Editing a nanobody against a DUF2267 domain-containing protein

The target is a DUF2267 domain-containing protein from Chloroflexota, and the sequence used here may be a single domain of it. The site spans helices, loops and part of a strand, with aromatic and charged side chains close together.

Target sequence: MKPTDYNRTERAFDRIIRTFQNKPNSADFRNAQTAKEMLQSHADQFAANFVPNLDMVVVFSNSEADRFNAEDTLSPEQWAFIWQVDEHRTIRQIGEKLAWDDSFLRRVVYSLLGTETIYLVNP

Starting nanobody (VHH) sequence: QVQLAETGGGLVQPGGARTLSCAASESLDNIFSMGWYRQAPGKPRELVAEIFVSGIKRYGDSLKGRFTISRDNAANTVNLQMNNLAPEDTALYYCNAYYRYDGDRGNYWGQGTQVTVSS

Structure prediction before any mutation:
Amino acid sequence: MKPTDYNRTERAFDRIIRTFQNKPNSADFRNAQTAKEMLQSHADQFAANFVPNLDMVVVFSNSEADRFNAEDTLSPEQWAFIWQVDEHRTIRQIGEKLAWDDSFLRRVVYSLLGTETIYLVNP
Amino acid sequence: QVQLAETGGGLVQPGGARTLSCAASESLDNIFSMGWYRQAPGKPRELVAEIFVSGIKRYGDSLKGRFTISRDNAANTVNLQMNNLAPEDTALYYCNAYYRYDGDRGNYWGQGTQVTVSS
């Protein structure tokens, strides 16, 4: 699953959950929660498939489209990662500085790719 | 919410220099990127320069190394030093802040400051 598709799908479920939060027994609320949990249960696999090479260099995105579609917020973990981006460090080097295991590191990078705040280049 | 205040625009002769300043109402450490765009009459808006939270700088392709962006954390400002100005640099210059901290989001623009380069 592409990072952007994952983030969009998760956000769509979050909207349904929020819309029906006063009706927690509704099919809409329960189905959206179940779908979100199912999506999240595959997130490690999606991240491993899309971020297999930890020796890629992380670069900030400069797309105006990303800038004007700024509905995504960044989590504390995503912020911690991007504060380490100097456009010379690899994903591995950033993960070492943050003391993150590879699985979690791939998950954060996958999610950041979905926000289009970064892209990856070969060293 | 981030409020942006631009200063430094005006009339300048060809070959001249100018510094634009943008003061932010929030700490620069909470802003993903901050920078400058410009729009000349009849042209699309284009990136001039931006500085990311980590301190990395990015410049528009057409500037030929004449412009330098910098951050002053004590003054809570982002500055654009423009050198060797030419008539093609005449534009309305906008400060931009792209804010993406947890629970906060948005793309904030100043009102613009006019830079006019005339012979």

Numbering runs sequentially along each chain and follows no antibody scheme. The target offers nonpolar surface at F60, L74, W79, I82 and W83, a positive charge at R67, and acidic loop residues at E71, D72, D86 and E87. Structures and outcomes alike come from computed predictions of the interface, not from measurement. Each mutant is made from the best design so far, initially the starting nanobody, and is compared with it.

The first mutant changes R to F at position 105 in CDR3, where the arginine only grazes target A70. For this variant, the predicted strength of binding shrinks, and the edit is dropped. The mutant cannot be placed reliably on the target, so its contacts are unknown. Target E71 and D72 lie nearby, and a positive charge may be useful here even without close contact.

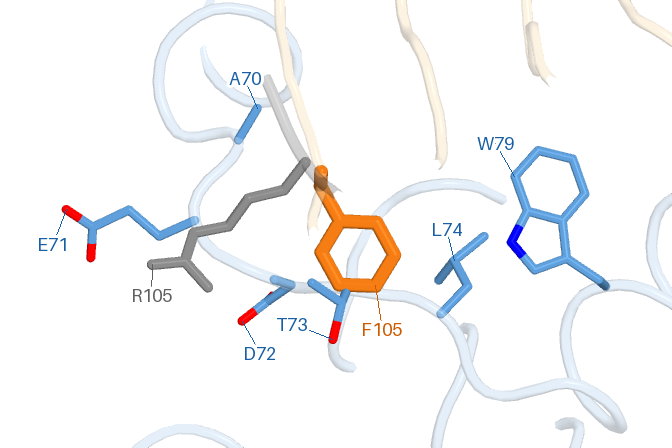
R to F at binder position 105, overlaid on the earlier pose, with the old side chain in gray, the new one in orange, and target residues including A70, E71 and D72 in blue. Only one of the repeated predictions is pictured each time, with dashes for its possible hydrogen bonds; the text goes by what most predictions agree on, which may be fewer bonds.

Next is R to Y at position 100 in CDR3. The arginine forms a salt bridge with target D72, hydrogen bonds to the backbone of D72 and T115, and lies against D72 and L74, with a further bond from its own backbone to that of L74. The computed outcome is negative for binding, and R100 stays. No dependable pose emerges, but tyrosine cannot supply the charge pair, a likely cost.

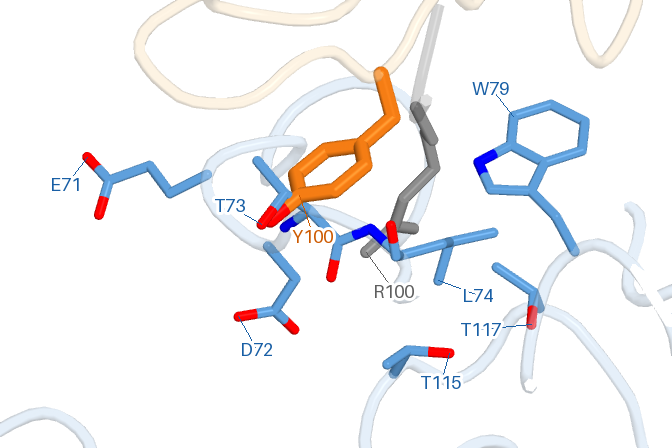
R to Y at position 100, overlaid on the earlier pose near target D72, L74 and T115.

In CDR2, I to R at position 56 replaces a side chain resting against target F60, D86 and E87. When this edit is modeled, the complex is destabilized, so it is not kept. Where the arginine would sit is uncertain. Despite the two acidic neighbors, the position may need compact nonpolar packing more than a long, charged side chain.

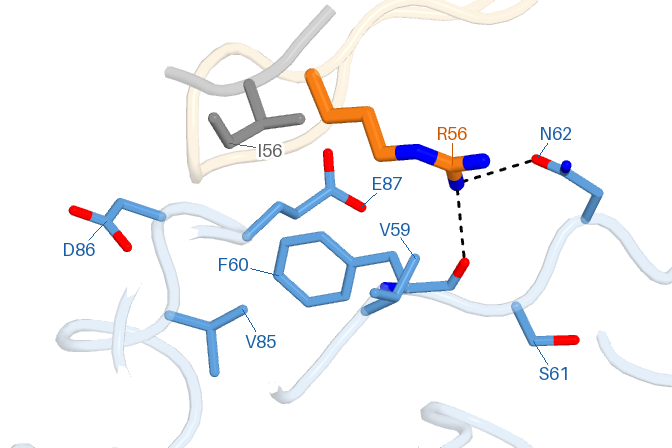
I to R at position 56, with target F60, D86 and E87.

Another mutant takes R to Y at position 105, again removing the arginine that brushes target A70. Binding is predicted to weaken, and R105 is retained. There is no trustworthy pose to inspect. Both phenylalanine and tyrosine fall short, which suggests that a ring, with or without a hydroxyl, is a poor substitute for a flexible cation beside this acidic loop.

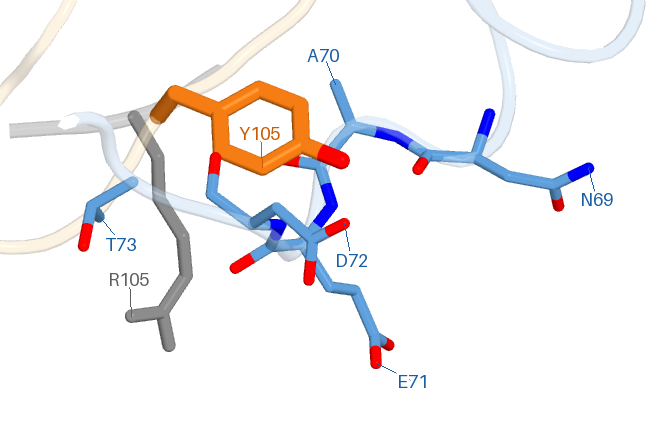
R to Y at position 105, overlaid on the earlier pose near target A70, E71 and D72.

Y to N at position 98 alters a CDR3 residue that leans on target R67 and A70 and hydrogen bonds to the backbone of D66. Against the best design so far, the computed effect on binding is unfavorable, and the edit is set aside. The new contacts cannot be assigned. Asparagine can form hydrogen bonds, but it probably lacks the reach and flat surface of the tyrosine.

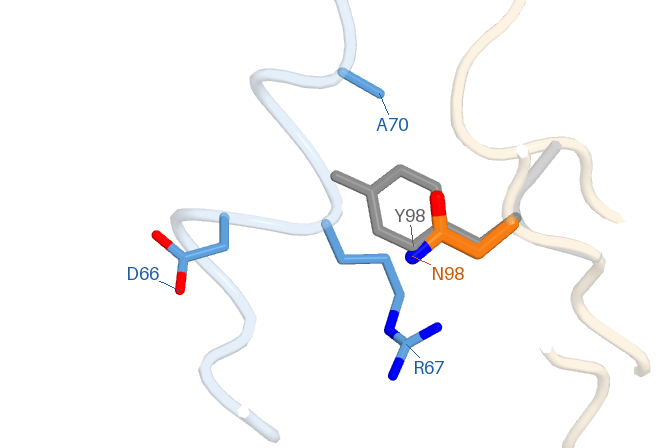
Y to N at position 98, overlaid on the earlier pose near target D66, R67 and A70.

Nearby in CDR3, N to K at position 96 replaces an amide that hydrogen bonds to target R67. The modeled complex loses stability, so N96 remains. The mutant has no well-defined placement. Lysine cannot accept a hydrogen bond from arginine and would bring two positive charges together, and either could account for the loss.

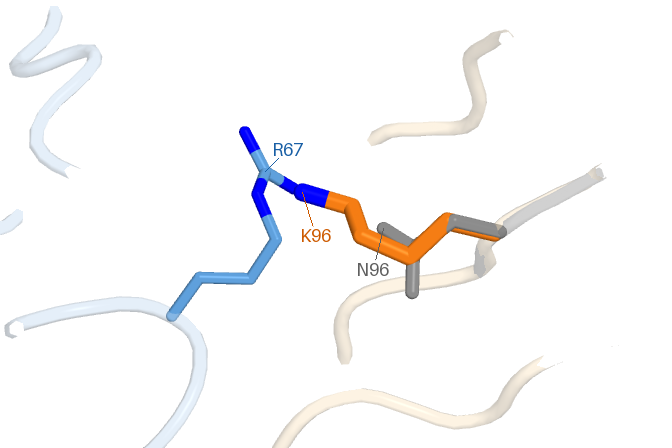
N to K at position 96, overlaid on the earlier pose beside target R67.

F to Q at position 52 exchanges a CDR2 ring that sits against target F60 for a polar amide. For this variant, the expected strength of binding falls, and the edit is discarded. The prediction does not settle on a reliable arrangement. Glutamine presumably makes a poorer partner for the nonpolar ring of target F60.

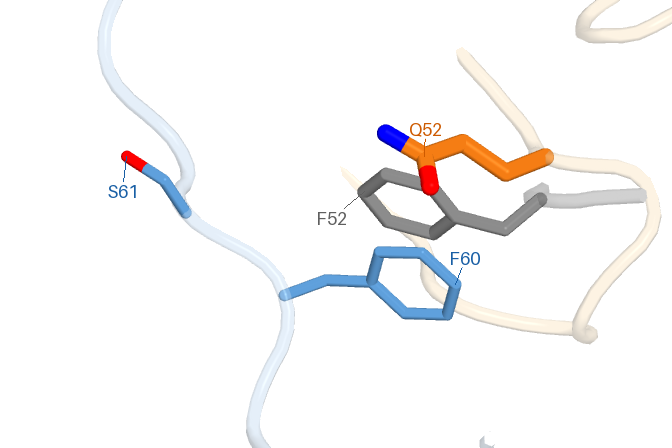
F to Q at position 52, with target F60 and S61.

R to G at position 100 removes the side chain that pairs with target D72 and reaches L74 and T115. The computed result is negative for binding, and the starting nanobody is still the best design so far. No pose is firm enough to read. Glycine could in principle keep the backbone bond to target L74, so the loss points to the arginine side chain, though a looser loop may contribute.

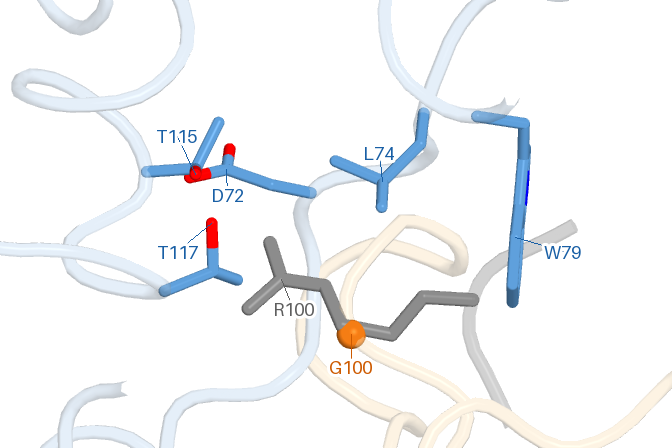
R to G at position 100, overlaid on the earlier pose near target D72, L74 and T115.

Y to L at position 101 changes a CDR3 residue in only glancing contact with target T73, L74 and W79. When it is modeled, the complex is about as stable as before, and the edit is not carried forward. The leucine packs against target W79. Elsewhere, binder D29 meets target W83, binder R105 hydrogen bonds to the backbone of target A70, and binder N107 meets target F68. These added contacts bring no clear benefit.

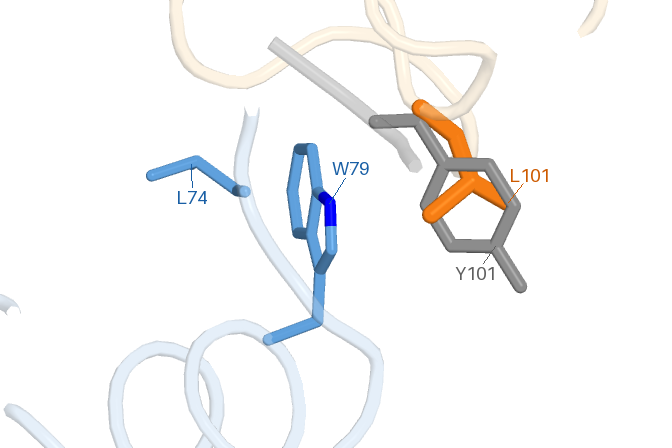
Y to L at position 101, with target L74 and W79.

Y to M at position 101 puts a flexible side chain in place of the same lightly engaged tyrosine. The predicted strength of binding persists at about the same level, so Y101 stays. Methionine also lies against target W79, and binder D29 again reaches target W83. The position appears to tolerate different sizable, largely nonpolar side chains.

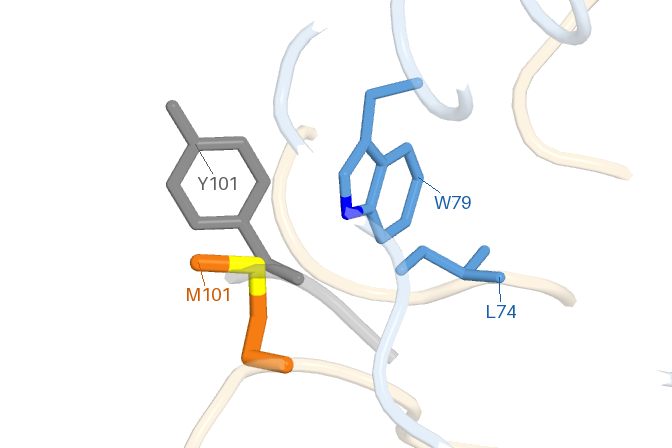
Y to M at position 101, with target L74 and W79.

I to V at position 56 takes one carbon from the side chain touching target F60, D86 and E87. The computed outcome is strongly positive for binding, and this mutant becomes the best design so far. Valine touches the same residues, while binder D29 gains contact with target W83 and binder R100 stops packing against target D72. These contacts do not explain so large a gain, especially as the W83 contact also appears with the neutral edits at position 101. The smaller side chain may simply let CDR2 seat more comfortably.

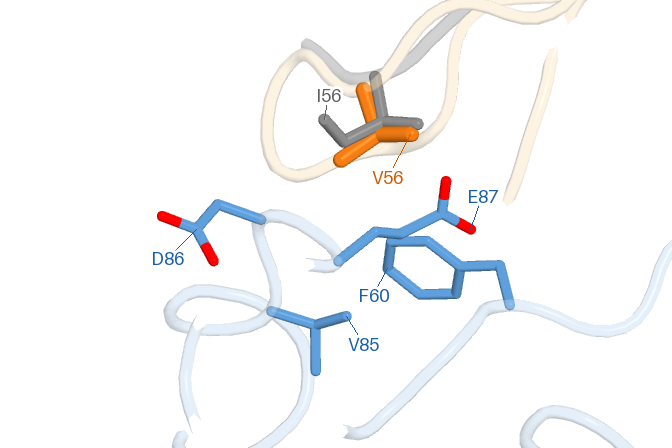
I to V at position 56, with target F60, V85, D86 and E87.

With V56 in place, the next edit is Y to W at position 98, where the tyrosine now rests only on target R67. In the model, the complex is destabilized, and Y98 is kept. Tryptophan spreads over target R67, F68 and N69. Binder F32 gains contact with target W79 and binder R58 hydrogen bonds to target N62, but binder Y37 loses its hydrogen bond to target R67. The larger ring may disturb the arrangement around that arginine, even though it touches more of the target.

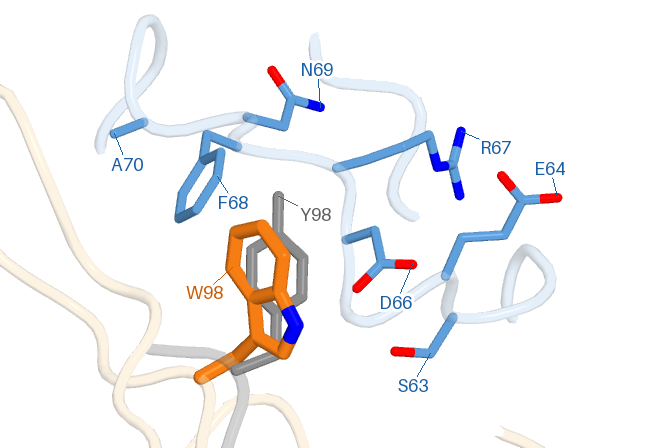
Y to W at position 98, with target R67, F68 and N69.

Y to K at position 98 swaps the same ring on target R67 for a charged chain. Predicted binding weakens sharply, and the edit is dropped. The lysine cannot be located with confidence, but repulsion from target R67 is a plausible cause. With asparagine, tryptophan and lysine all behind tyrosine, the position seems to favor an uncharged ring of moderate size.

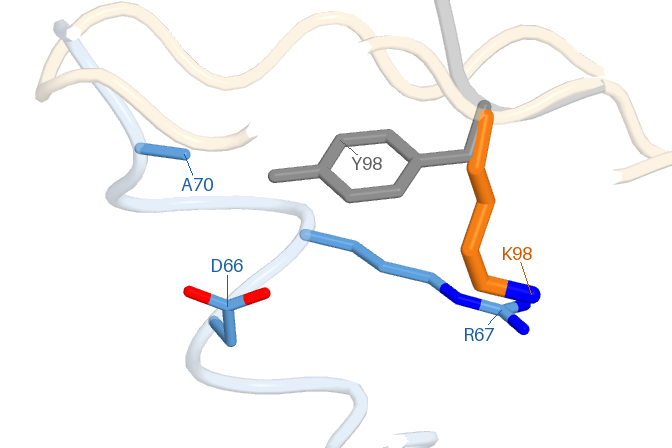
Y to K at position 98, overlaid on the earlier pose near target D66, R67 and A70.

E to W at position 50 replaces the CDR2 glutamate that forms a salt bridge with target R67. Relative to the best design so far, the computed outcome is strongly negative for binding, so E50 remains. No credible pose results. The edit removes a complementary charge and adds considerable bulk, and this mutant cannot separate the two likely costs.

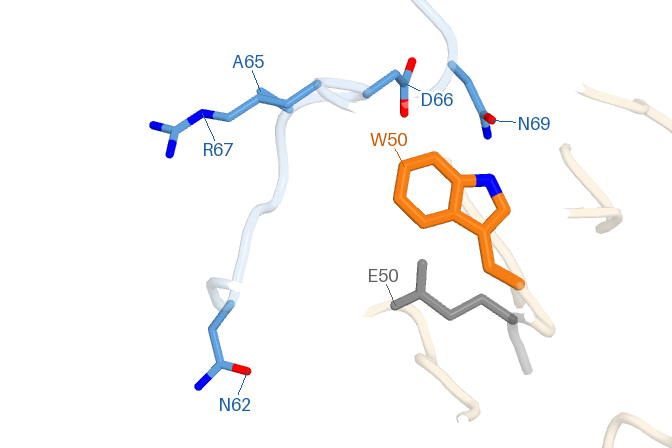
E to W at position 50, with target D66, R67 and N69.

R to Y at position 100 is now made in the V56 design. Here the arginine hydrogen bonds to the backbone of target D72 and T115 and lies against L74, without the earlier salt bridge. The modeled complex is greatly destabilized, and R100 is retained. The mutant's placement is again uncertain. The result suggests that the arginine matters beyond its charge pair, perhaps through its reach and its ability to donate hydrogen bonds to separate backbone carbonyls.

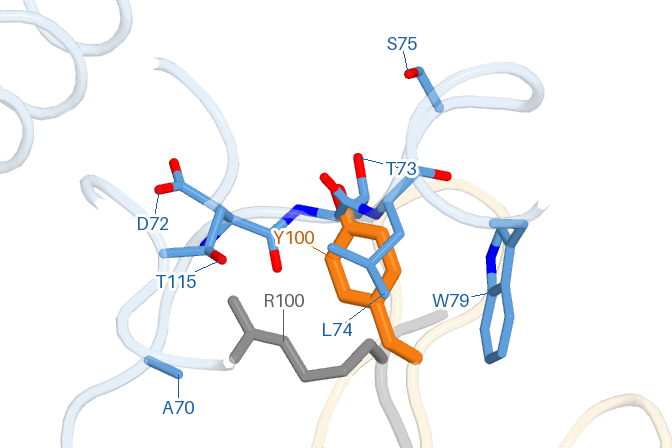
R to Y at position 100, overlaid on the earlier pose near target A70, D72, L74 and T115.

V to T at position 56 keeps nearly the same shape against target F60, D86 and E87, with a hydroxyl replacing a methyl group. For this variant, the predicted strength of binding shrinks greatly, and V56 stays. Threonine still touches target F60 and E87 and adds a hydrogen bond to the backbone of V85, but it no longer packs against D86. Binder S54 also loses contact with target F60. The new bond probably fails to repay the cost of taking a hydroxyl out of water and giving up nonpolar packing.

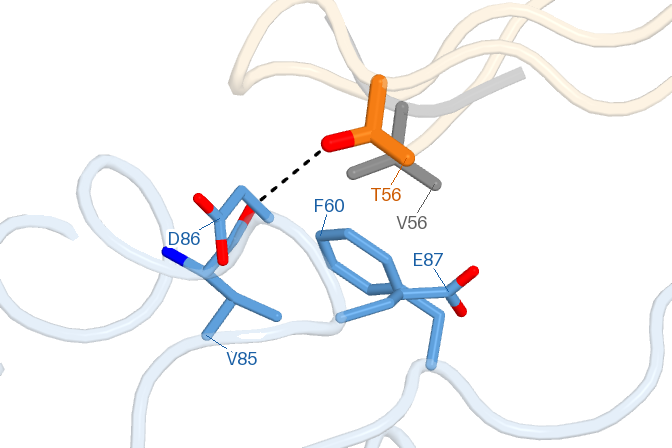
V to T at position 56, with target F60, V85, D86 and E87.

F to M at position 52 exchanges the ring on target F60 for a flexible nonpolar chain. The computed effect on binding is strongly favorable, and this mutant, carrying M52 and V56, becomes the best design so far. Methionine keeps the contact with target F60. Binder F32 gains packing against target L74 and W79, and binder S33 hydrogen bonds to target R67. Meanwhile, binder R45 loses a salt bridge to target E64, and binder V53 loses contact with target I82. Methionine may preserve the nonpolar character that glutamine lacks while adapting more readily than phenylalanine, allowing CDR1 to settle against the target.

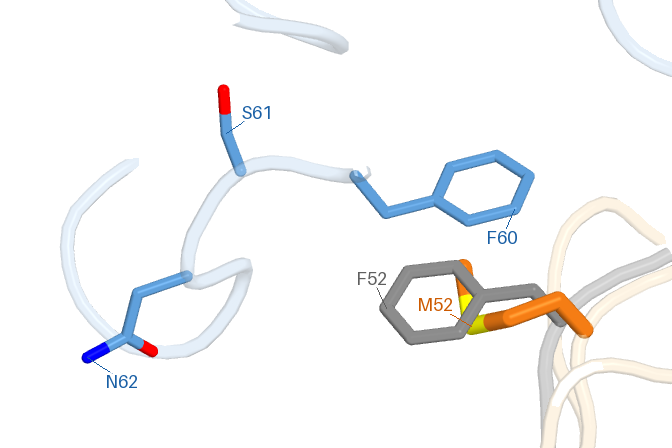
F to M at position 52, with target F60, S61 and N62.

R to I at position 58 changes a CDR2 arginine that lies against target F60, hydrogen bonds to its backbone and forms a salt bridge with target E87. When this edit is modeled, the complex is much less stable, so R58 is kept. No reliable structure shows where the isoleucine goes. It can make neither polar interaction, and nonpolar contact alone is probably insufficient here.

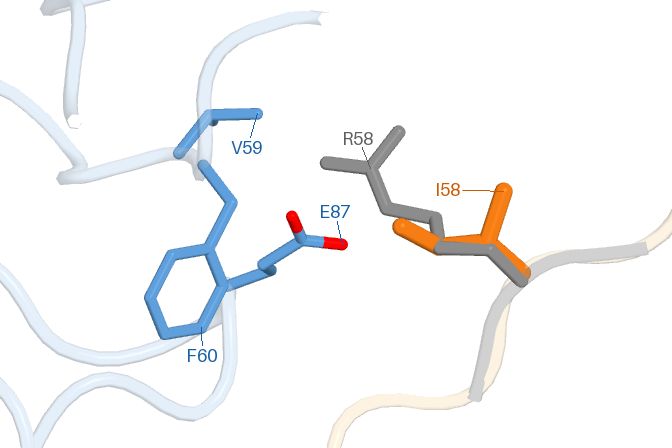
R to I at position 58, overlaid on the earlier pose near target V59, F60 and E87.

The best design overall carries I to V at position 56 and F to M at position 52. It is predicted to bind far better than the starting nanobody, and its interface is modeled with confidence.

Final sequence: QVQLAETGGGLVQPGGARTLSCAASESLDNIFSMGWYRQAPGKPRELVAEIMVSGVKRYGDSLKGRFTISRDNAANTVNLQMNNLAPEDTALYYCNAYYRYDGDRGNYWGQGTQVTVSS

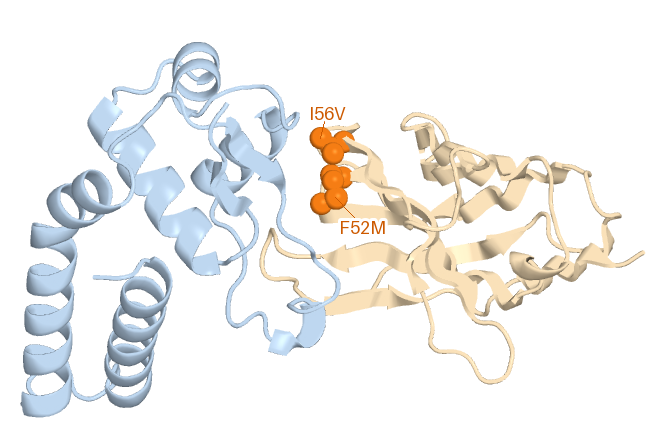
The whole final complex, with the target in pale blue, the binder in pale orange, and the changed side chains, binder M52 and V56, as orange spheres.

Against this target, the predictions favor closely fitted nonpolar side chains around target F60: flexible methionine at binder position 52 and compact valine at 56, with binder R58 alongside to pair with target E87. Binder F32 and V53, neither of them edited, cover the neighboring nonpolar surface around target W79. Target R67 is best met by an acid at binder position 50, a neutral hydrogen bond acceptor at 96 and tyrosine at 98. The target loop from A70 to L74 favors arginine at binder positions 100 and 105, while position 101 accepts tyrosine, leucine or methionine about equally.

The predictions argue against polar side chains at binder positions 52 and 56, against lysine or tryptophan beside target R67, and against trading the arginines at 58, 100 and 105 for uncharged residues. They favor keeping that polar network and adjusting the size and flexibility of the nonpolar CDR2 side chains, since extra contacts alone do not reliably improve predicted binding.